The target is an acylphosphatase from an unclassified member of Candidatus Omnitrophota. The site centres on its acidic C-terminal stretch and neighbouring strands, and the binder is a nanobody. Every structure and binding outcome here is a computational prediction, not a measurement.

Target sequence: MIQAHIHYSGVVQGVGFRFTVQRQAAALHLTGWVKNLRDGRVEILAEGPQENIEQLCRQIEEYYHGHVRNKEIAFSPAQGSLEDFDIAY

Starting nanobody: QVQLVESGGGLVQAGGSLRLSCAASGIIDENYNLAWYRQDPGKQRALVAKIHYHGSAKYDDSVKGRFTISRDNAKNTVHLQMNSLKPEDTAVYYCNAKNFVTRDRYWGQGTQVTVSS

A model of the two together, with the target as the first chain:
Amino acid sequence: MIQAHIHYSGVVQGVGFRFTVQRQAAALHLTGWVKNLRDGRVEILAEGPQENIEQLCRQIEEYYHGHVRNKEIAFSPAQGSLEDFDIAY
Amino acid sequence: QVQLVESGGGLVQAGGSLRLSCAASGIIDENYNLAWYRQDPGKQRALVAKIHYHGSAKYDDSVKGRFTISRDNAKNTVHLQMNSLKPEDTAVYYCNAKNFVTRDRYWGQGTQVTVSS
């Protein structure tokens, strides 16, 4: 189990991005959250198998092809104690 | 720090209804899920129902269609409407608040629900 801290930039707010991330992350059995940042980016904290986190990124980038300009991702050990994938504010 | 106080438990006959209430003190923002858990003797606490700030709810299959969770964000309260109660619903029910960003978790002291046949 690993944690990923992900930032997406581009046209990623106001286009259903957080909702899509939440639904797809839940379907991949990931825990964590997704949040709009005031600078226009979307921030994701996801925990689970690294393979599933990477699949989440592939699915989101495919679904929002042309909207995503850049992704930053950092991996660390999972902290645990999360049960769901939620939209944070 | 969040404190949770449950009320509304008691003794009720099978087929009856109860409404559990939980008042939260402290700061409860959009990043909290509120929930009801139950505990049977000798077992770990089990989720009964959970509700997100914007009202999305999840239920254990055994209570689906009979129980309804709701929250009032202005009053910092969460409720569990328990209808069509059965003897197997007898348990101590706990209110729970979980900040899914900070990972902080808080529990109430519990309220007994007893359903007689």

Residues are numbered sequentially along each chain, not by an antibody scheme. Each mutant is made from the working design, the best so far, and compared with it.

What does K98->R do to affinity for the target? It lowers predicted affinity. In CDR3, K98 hydrogen-bonds to the backbone of target S81. Arginine keeps that bond and adds contact with the serine, while binder K50 gains a salt bridge to target E83. However, binder H52 stops resting against target D86, which may outweigh those gains.

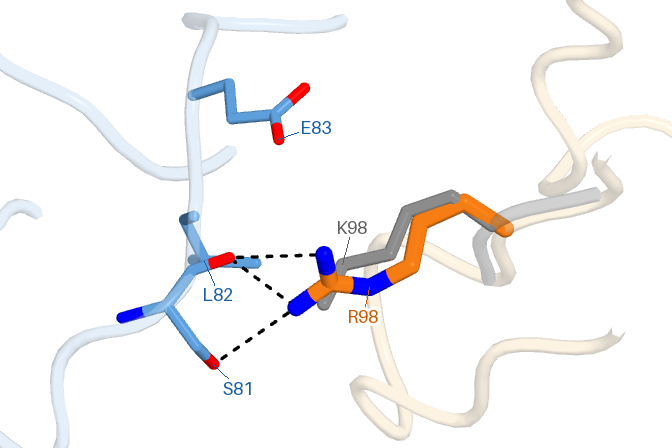
K98->R near target S81 and E83, with the old side chain gray, the new one orange and target residues blue. Each close-up shows one of several predicted models, with close polar atoms joined by dashes; the description keeps to bonds found in a majority of the models.

Does R103->W make the binder stick better? No, predicted binding is far worse. This CDR3 arginine forms a salt bridge with target E47, hydrogen-bonds to Q79 and the G80 backbone, and lies against Q79 and L82. Tryptophan leaves no reliable binding arrangement, probably because an uncharged ring cannot reproduce that polar network.

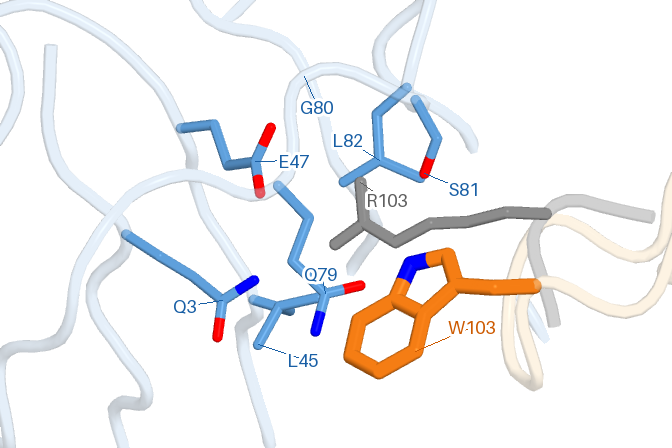
R103->W beside target E47, Q79, G80 and L82.

Do N31->L and F100->I together affect binding? They seem to: modelled binding weakens sharply, and the nanobody's placement becomes uncertain. N31 in CDR1 touches target A88 and hydrogen-bonds to the Y89 backbone, while F100 in CDR3 nestles against target W33, D86, I87 and A88. Losing either the amide or the ring could be responsible.

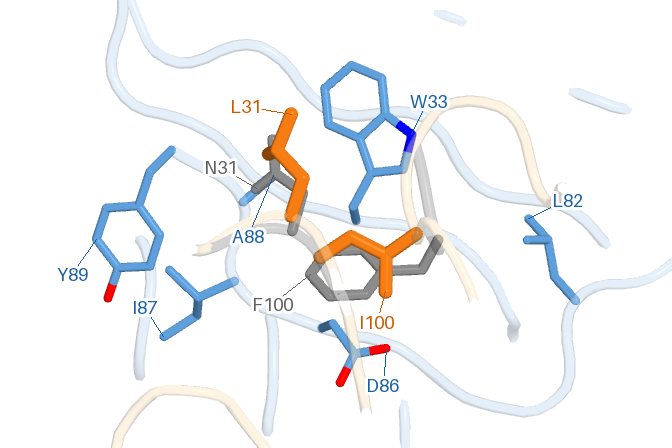
N31->L and F100->I, overlaid on the earlier pose, near target W33, A88 and Y89.

Is V101->L a gain or a loss? A predicted loss. Valine and leucine at this CDR3 position both touch target W33, and the mutant even adds a salt bridge from binder K98 to target E83. The contacts do not explain the decline.

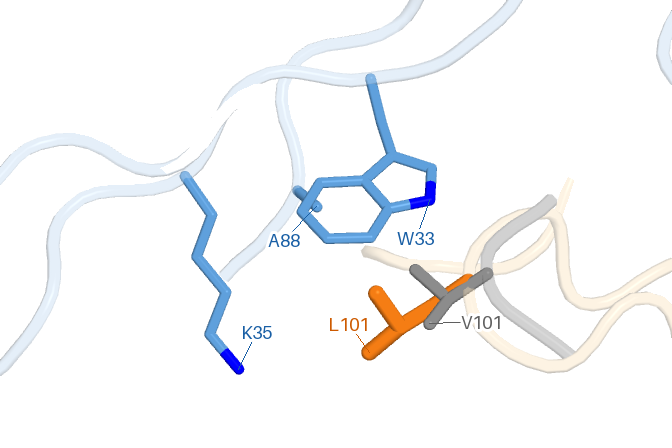
V101->L beside target W33, K35 and A88.

What happens to affinity with F100->L? It is predicted to fall steeply, and no dependable complex emerges. Leucine is still hydrophobic, so this single change suggests that the surface around target W33 and A88 needs phenylalanine's size or flat shape as well.

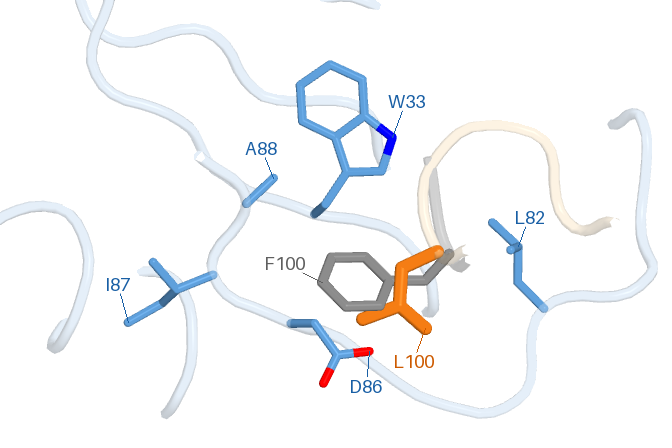
F100->L, overlaid on the earlier pose, among target W33, D86, I87 and A88.

Does combining K58->N with F100->S improve binding? No, computed binding is much worse, with no settled placement. Asparagine removes the charge that K58 in CDR2 offers target D84, and serine removes the ring beside target W33. Their separate costs cannot be told apart.

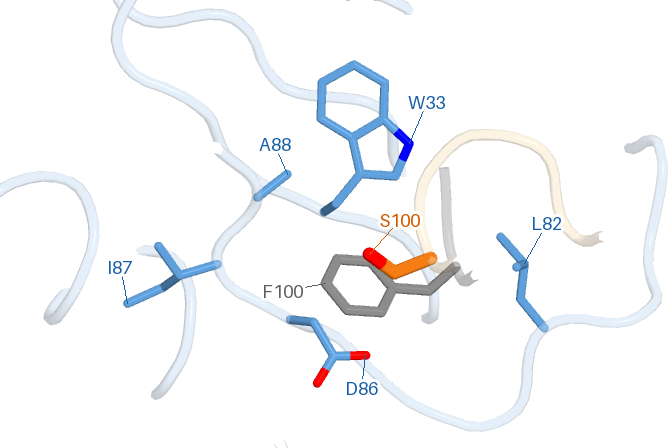
F100->S, overlaid on the earlier pose, near target W33 and I87.

Does V101->P alter how the nanobody binds? Apparently so: predicted binding weakens greatly. Valine leans on target W33, but the mutant cannot be positioned reliably. Proline restricts the backbone and lacks an amide hydrogen, so it may distort CDR3 right beside F100.

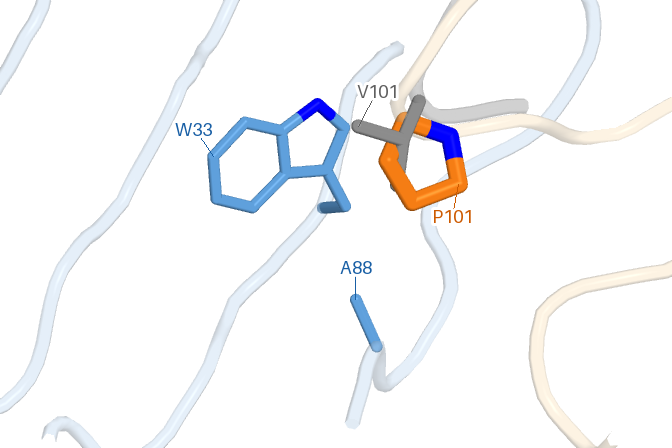
V101->P beside target W33 and A88.

Would F100->M count as a gain or a loss? A large loss in the prediction, without a trustworthy binding geometry. Methionine is hydrophobic and flexible, yet it presumably cannot replace the broad, rigid face that phenylalanine presents to target W33 and its neighbours.

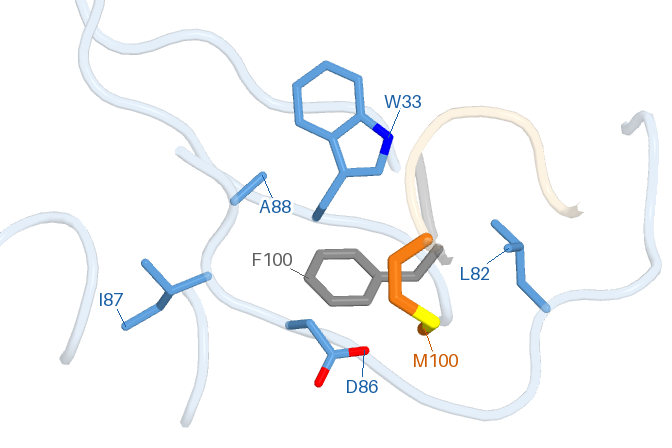
F100->M, overlaid on the earlier pose, near target W33, I87 and A88.

What do N33->R and H52->Y do to affinity? They leave it about the same in the model, and neither is kept. In CDR1, position 33 trades a hydrogen bond to target D86 for a salt bridge to E83. In CDR2, tyrosine still touches target D86, but exchanges histidine's hydrogen bond to the I87 backbone for bonding and packing with D84. Target E83 also gains binder K50 as a partner and loses R105. These exchanges may roughly cancel.

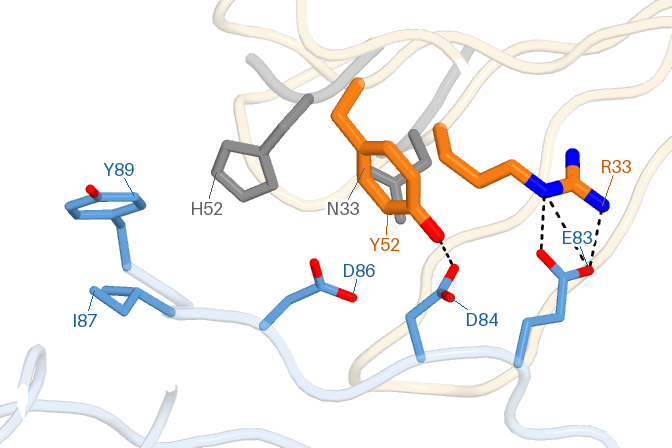
N33->R and H52->Y near target E83, D84, D86 and I87.

Does H52->R make the binder hold more tightly? Yes, predicted binding improves, and this mutant becomes the working design. Histidine touches target D86 and bonds to the I87 backbone, whereas arginine forms a salt bridge with D86 and bonds to the F85 backbone. A long, positive side chain appears to suit this acidic stretch, even though binder H54 loses its hydrogen bond and packing with target Y89.

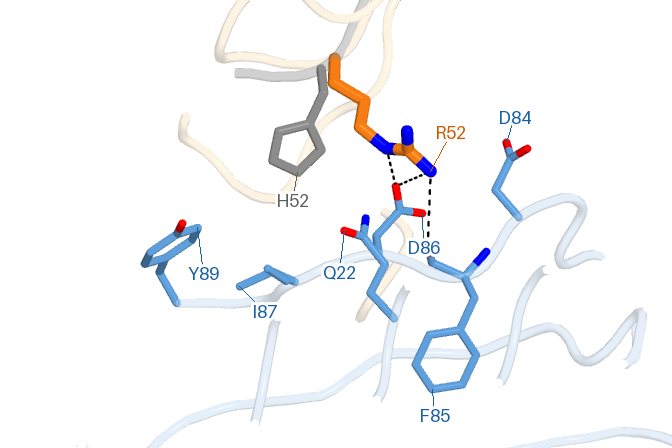
H52->R near target F85, D86, I87 and Y89.

Does pairing E30->V with R52->H affect binding? It seems to: computed binding becomes far weaker. In CDR1, valine touches target Y89 just as glutamate does. The restored histidine only grazes target D86 and I87, giving up arginine's bonds, and binder R105 loses its salt bridge to target E83. The reversal probably contributes, though E30->V may add its own cost.

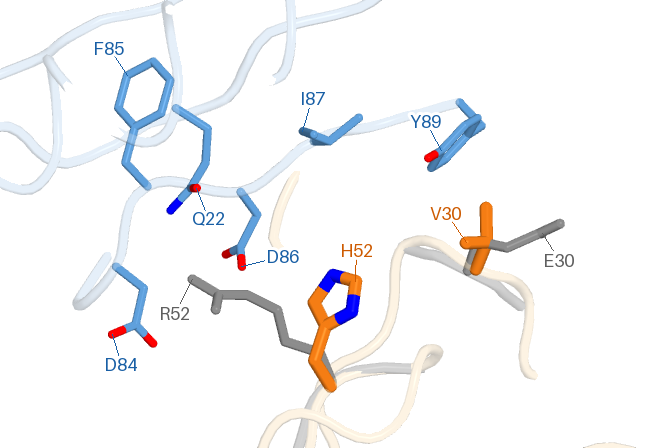
E30->V and R52->H near target F85, D86 and Y89.

Are K50->R and V101->M together a gain or a loss? A predicted gain, and both join R52 in the working design. In CDR2, arginine preserves lysine's salt bridge to target D84. Methionine keeps valine's contact with target W33 and also reaches A88. Better charge-pairing geometry or the longer hydrophobic chain could help, but neither change is tested alone.

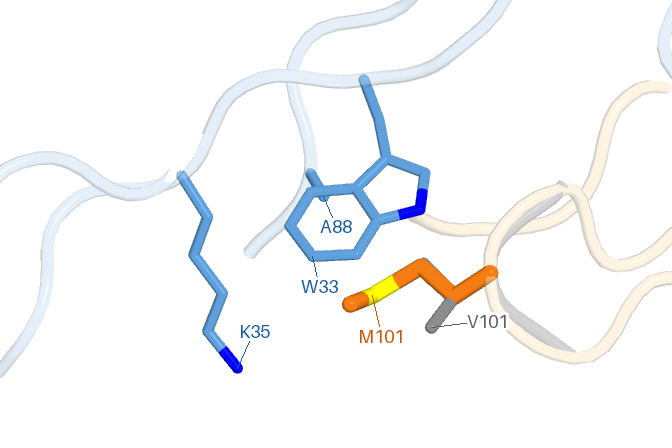
V101->M beside target W33, K35 and A88.

How does affinity respond to R52->S with H54->V? It is expected to drop sharply. Neither new CDR2 residue holds a lasting contact with the target, although binder K58 gains packing against target D84. H54 only brushes target Y89 beforehand, so losing arginine's bonds to target F85 and D86 is the likelier cause.

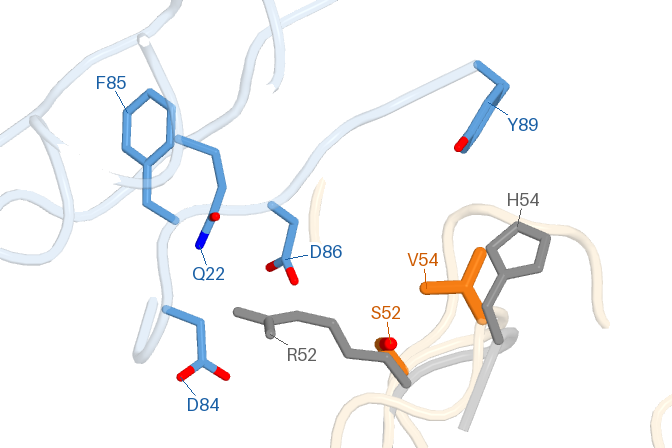
R52->S and H54->V near target F85, D86 and Y89.

Do R50->F and R52->V make the nanobody stick better? No, modelled binding is far worse, and its orientation is unresolved. Hydrophobic side chains replace the arginines paired with target D84 and D86, plausibly leaving those acids poorly compensated.

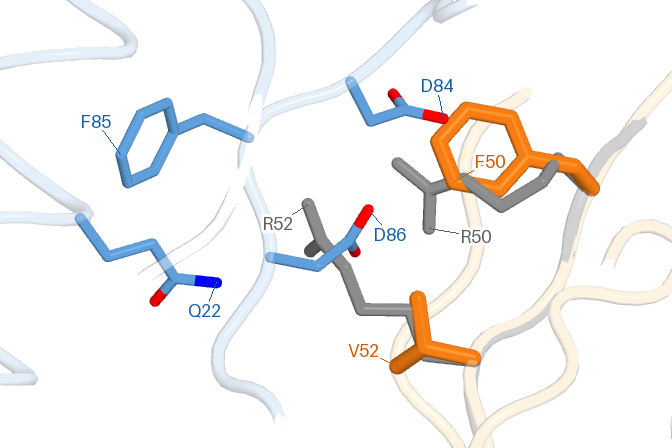
R50->F and R52->V, overlaid on the earlier pose, near target D84, F85 and D86.

Does R52->W with F100->R make a difference? It appears to: predicted binding weakens severely, with no convincing complex. The mutant puts a ring where a charge meets target D86, and a charge where a ring meets target W33. Either mismatch could be enough.

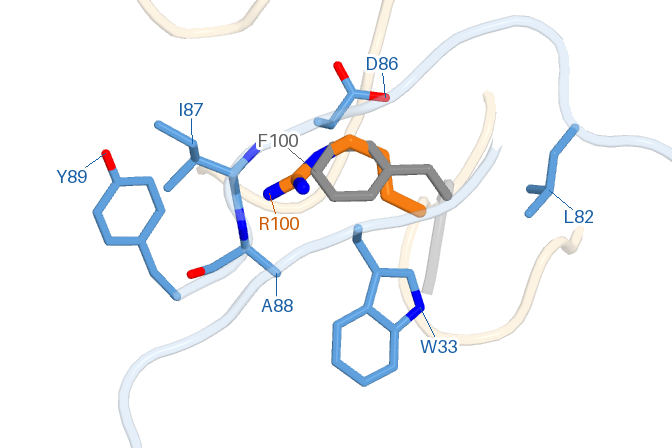
F100->R, overlaid on the earlier pose, near target W33, D86 and A88.

Is R52->I with F100->A a gain or a loss? A heavy computed loss, with no clear docking position. Isoleucine cannot make arginine's bonds to target F85 and D86, and alanine is probably too small to cover the surface by target W33. The two effects are not separated.

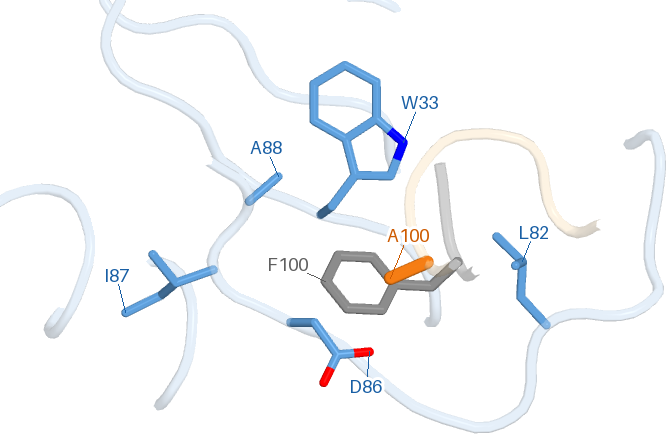
F100->A, overlaid on the earlier pose, near target W33, D86 and I87.

What does F100->H do to affinity? It lowers predicted affinity greatly and leaves the interface undefined. Histidine retains a flat ring, but a smaller and more polar one, which seems a poor match for target W33, I87 and A88.

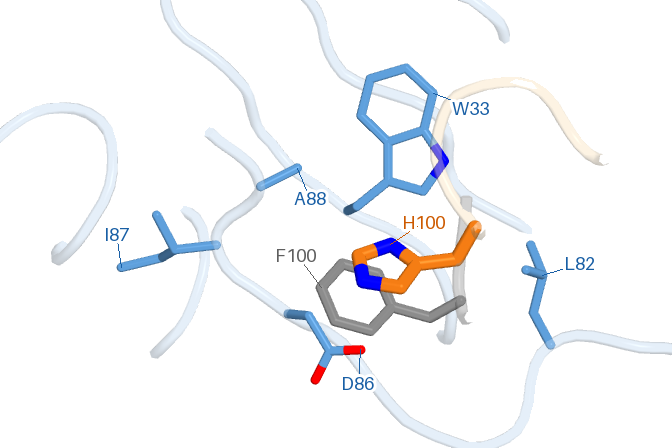
F100->H among target W33, D86, I87 and A88.

Does R50->Q strengthen binding? No, predicted binding is much worse. Glutamine still reaches target D84, but through a neutral hydrogen bond in place of a salt bridge. This suggests that the positive charge matters beyond simply making contact.

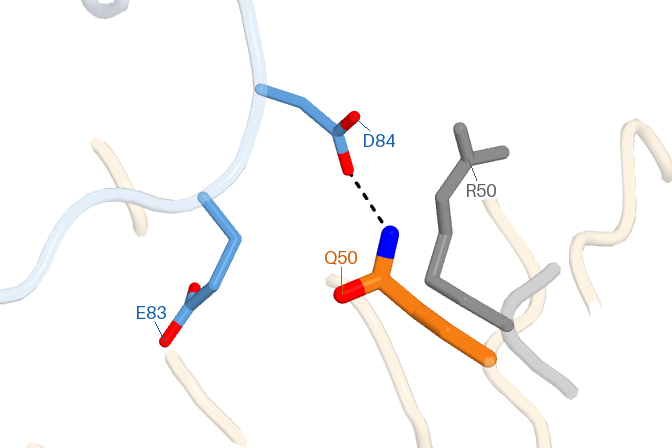
R50->Q beside target E83 and D84.

The best design overall carries K50->R, H52->R and V101->M. It is predicted to bind far better than the starting nanobody, and its interface is modelled with confidence.

Final sequence: QVQLVESGGGLVQAGGSLRLSCAASGIIDENYNLAWYRQDPGKQRALVARIRYHGSAKYDDSVKGRFTISRDNAKNTVHLQMNSLKPEDTAVYYCNAKNFMTRDRYWGQGTQVTVSS

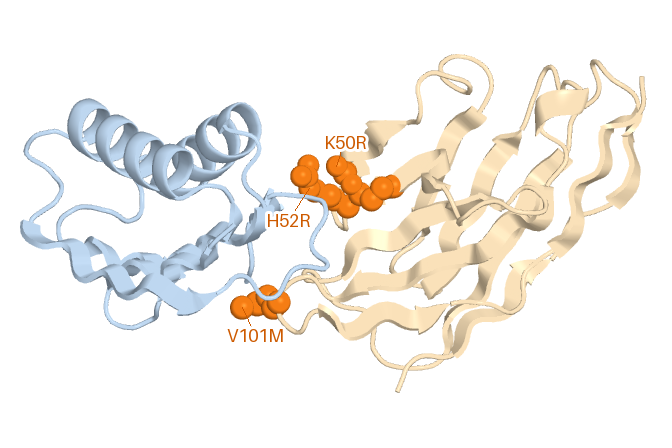
The final complex, with the target pale blue, the binder pale orange and side chains that differ from the start as orange spheres.

Against this target, the predictions favor positive charge facing the acids and closely fitted hydrophobic groups beside W33. In CDR2, that means R50 paired with target D84, and R52 engaging D86 and the F85 backbone. In CDR3, it means R103 for the network around target E47 and Q79, and lysine over arginine at 98, beside target S81 and E83. Binder K58 and the CDR1 residues E30, N31 and N33 add contacts whose individual worth is untested.

For the hydrophobic patch, the predictions favor phenylalanine at binder position 100, where leucine, methionine and histidine each fall far short. Methionine at 101, in the company of R50, spans target W33 and A88, whereas leucine and especially proline fare worse than valine. The changes to avoid are replacing the F100 ring, putting proline next to it, and removing the positive charge at binder positions 50, 52 or 103.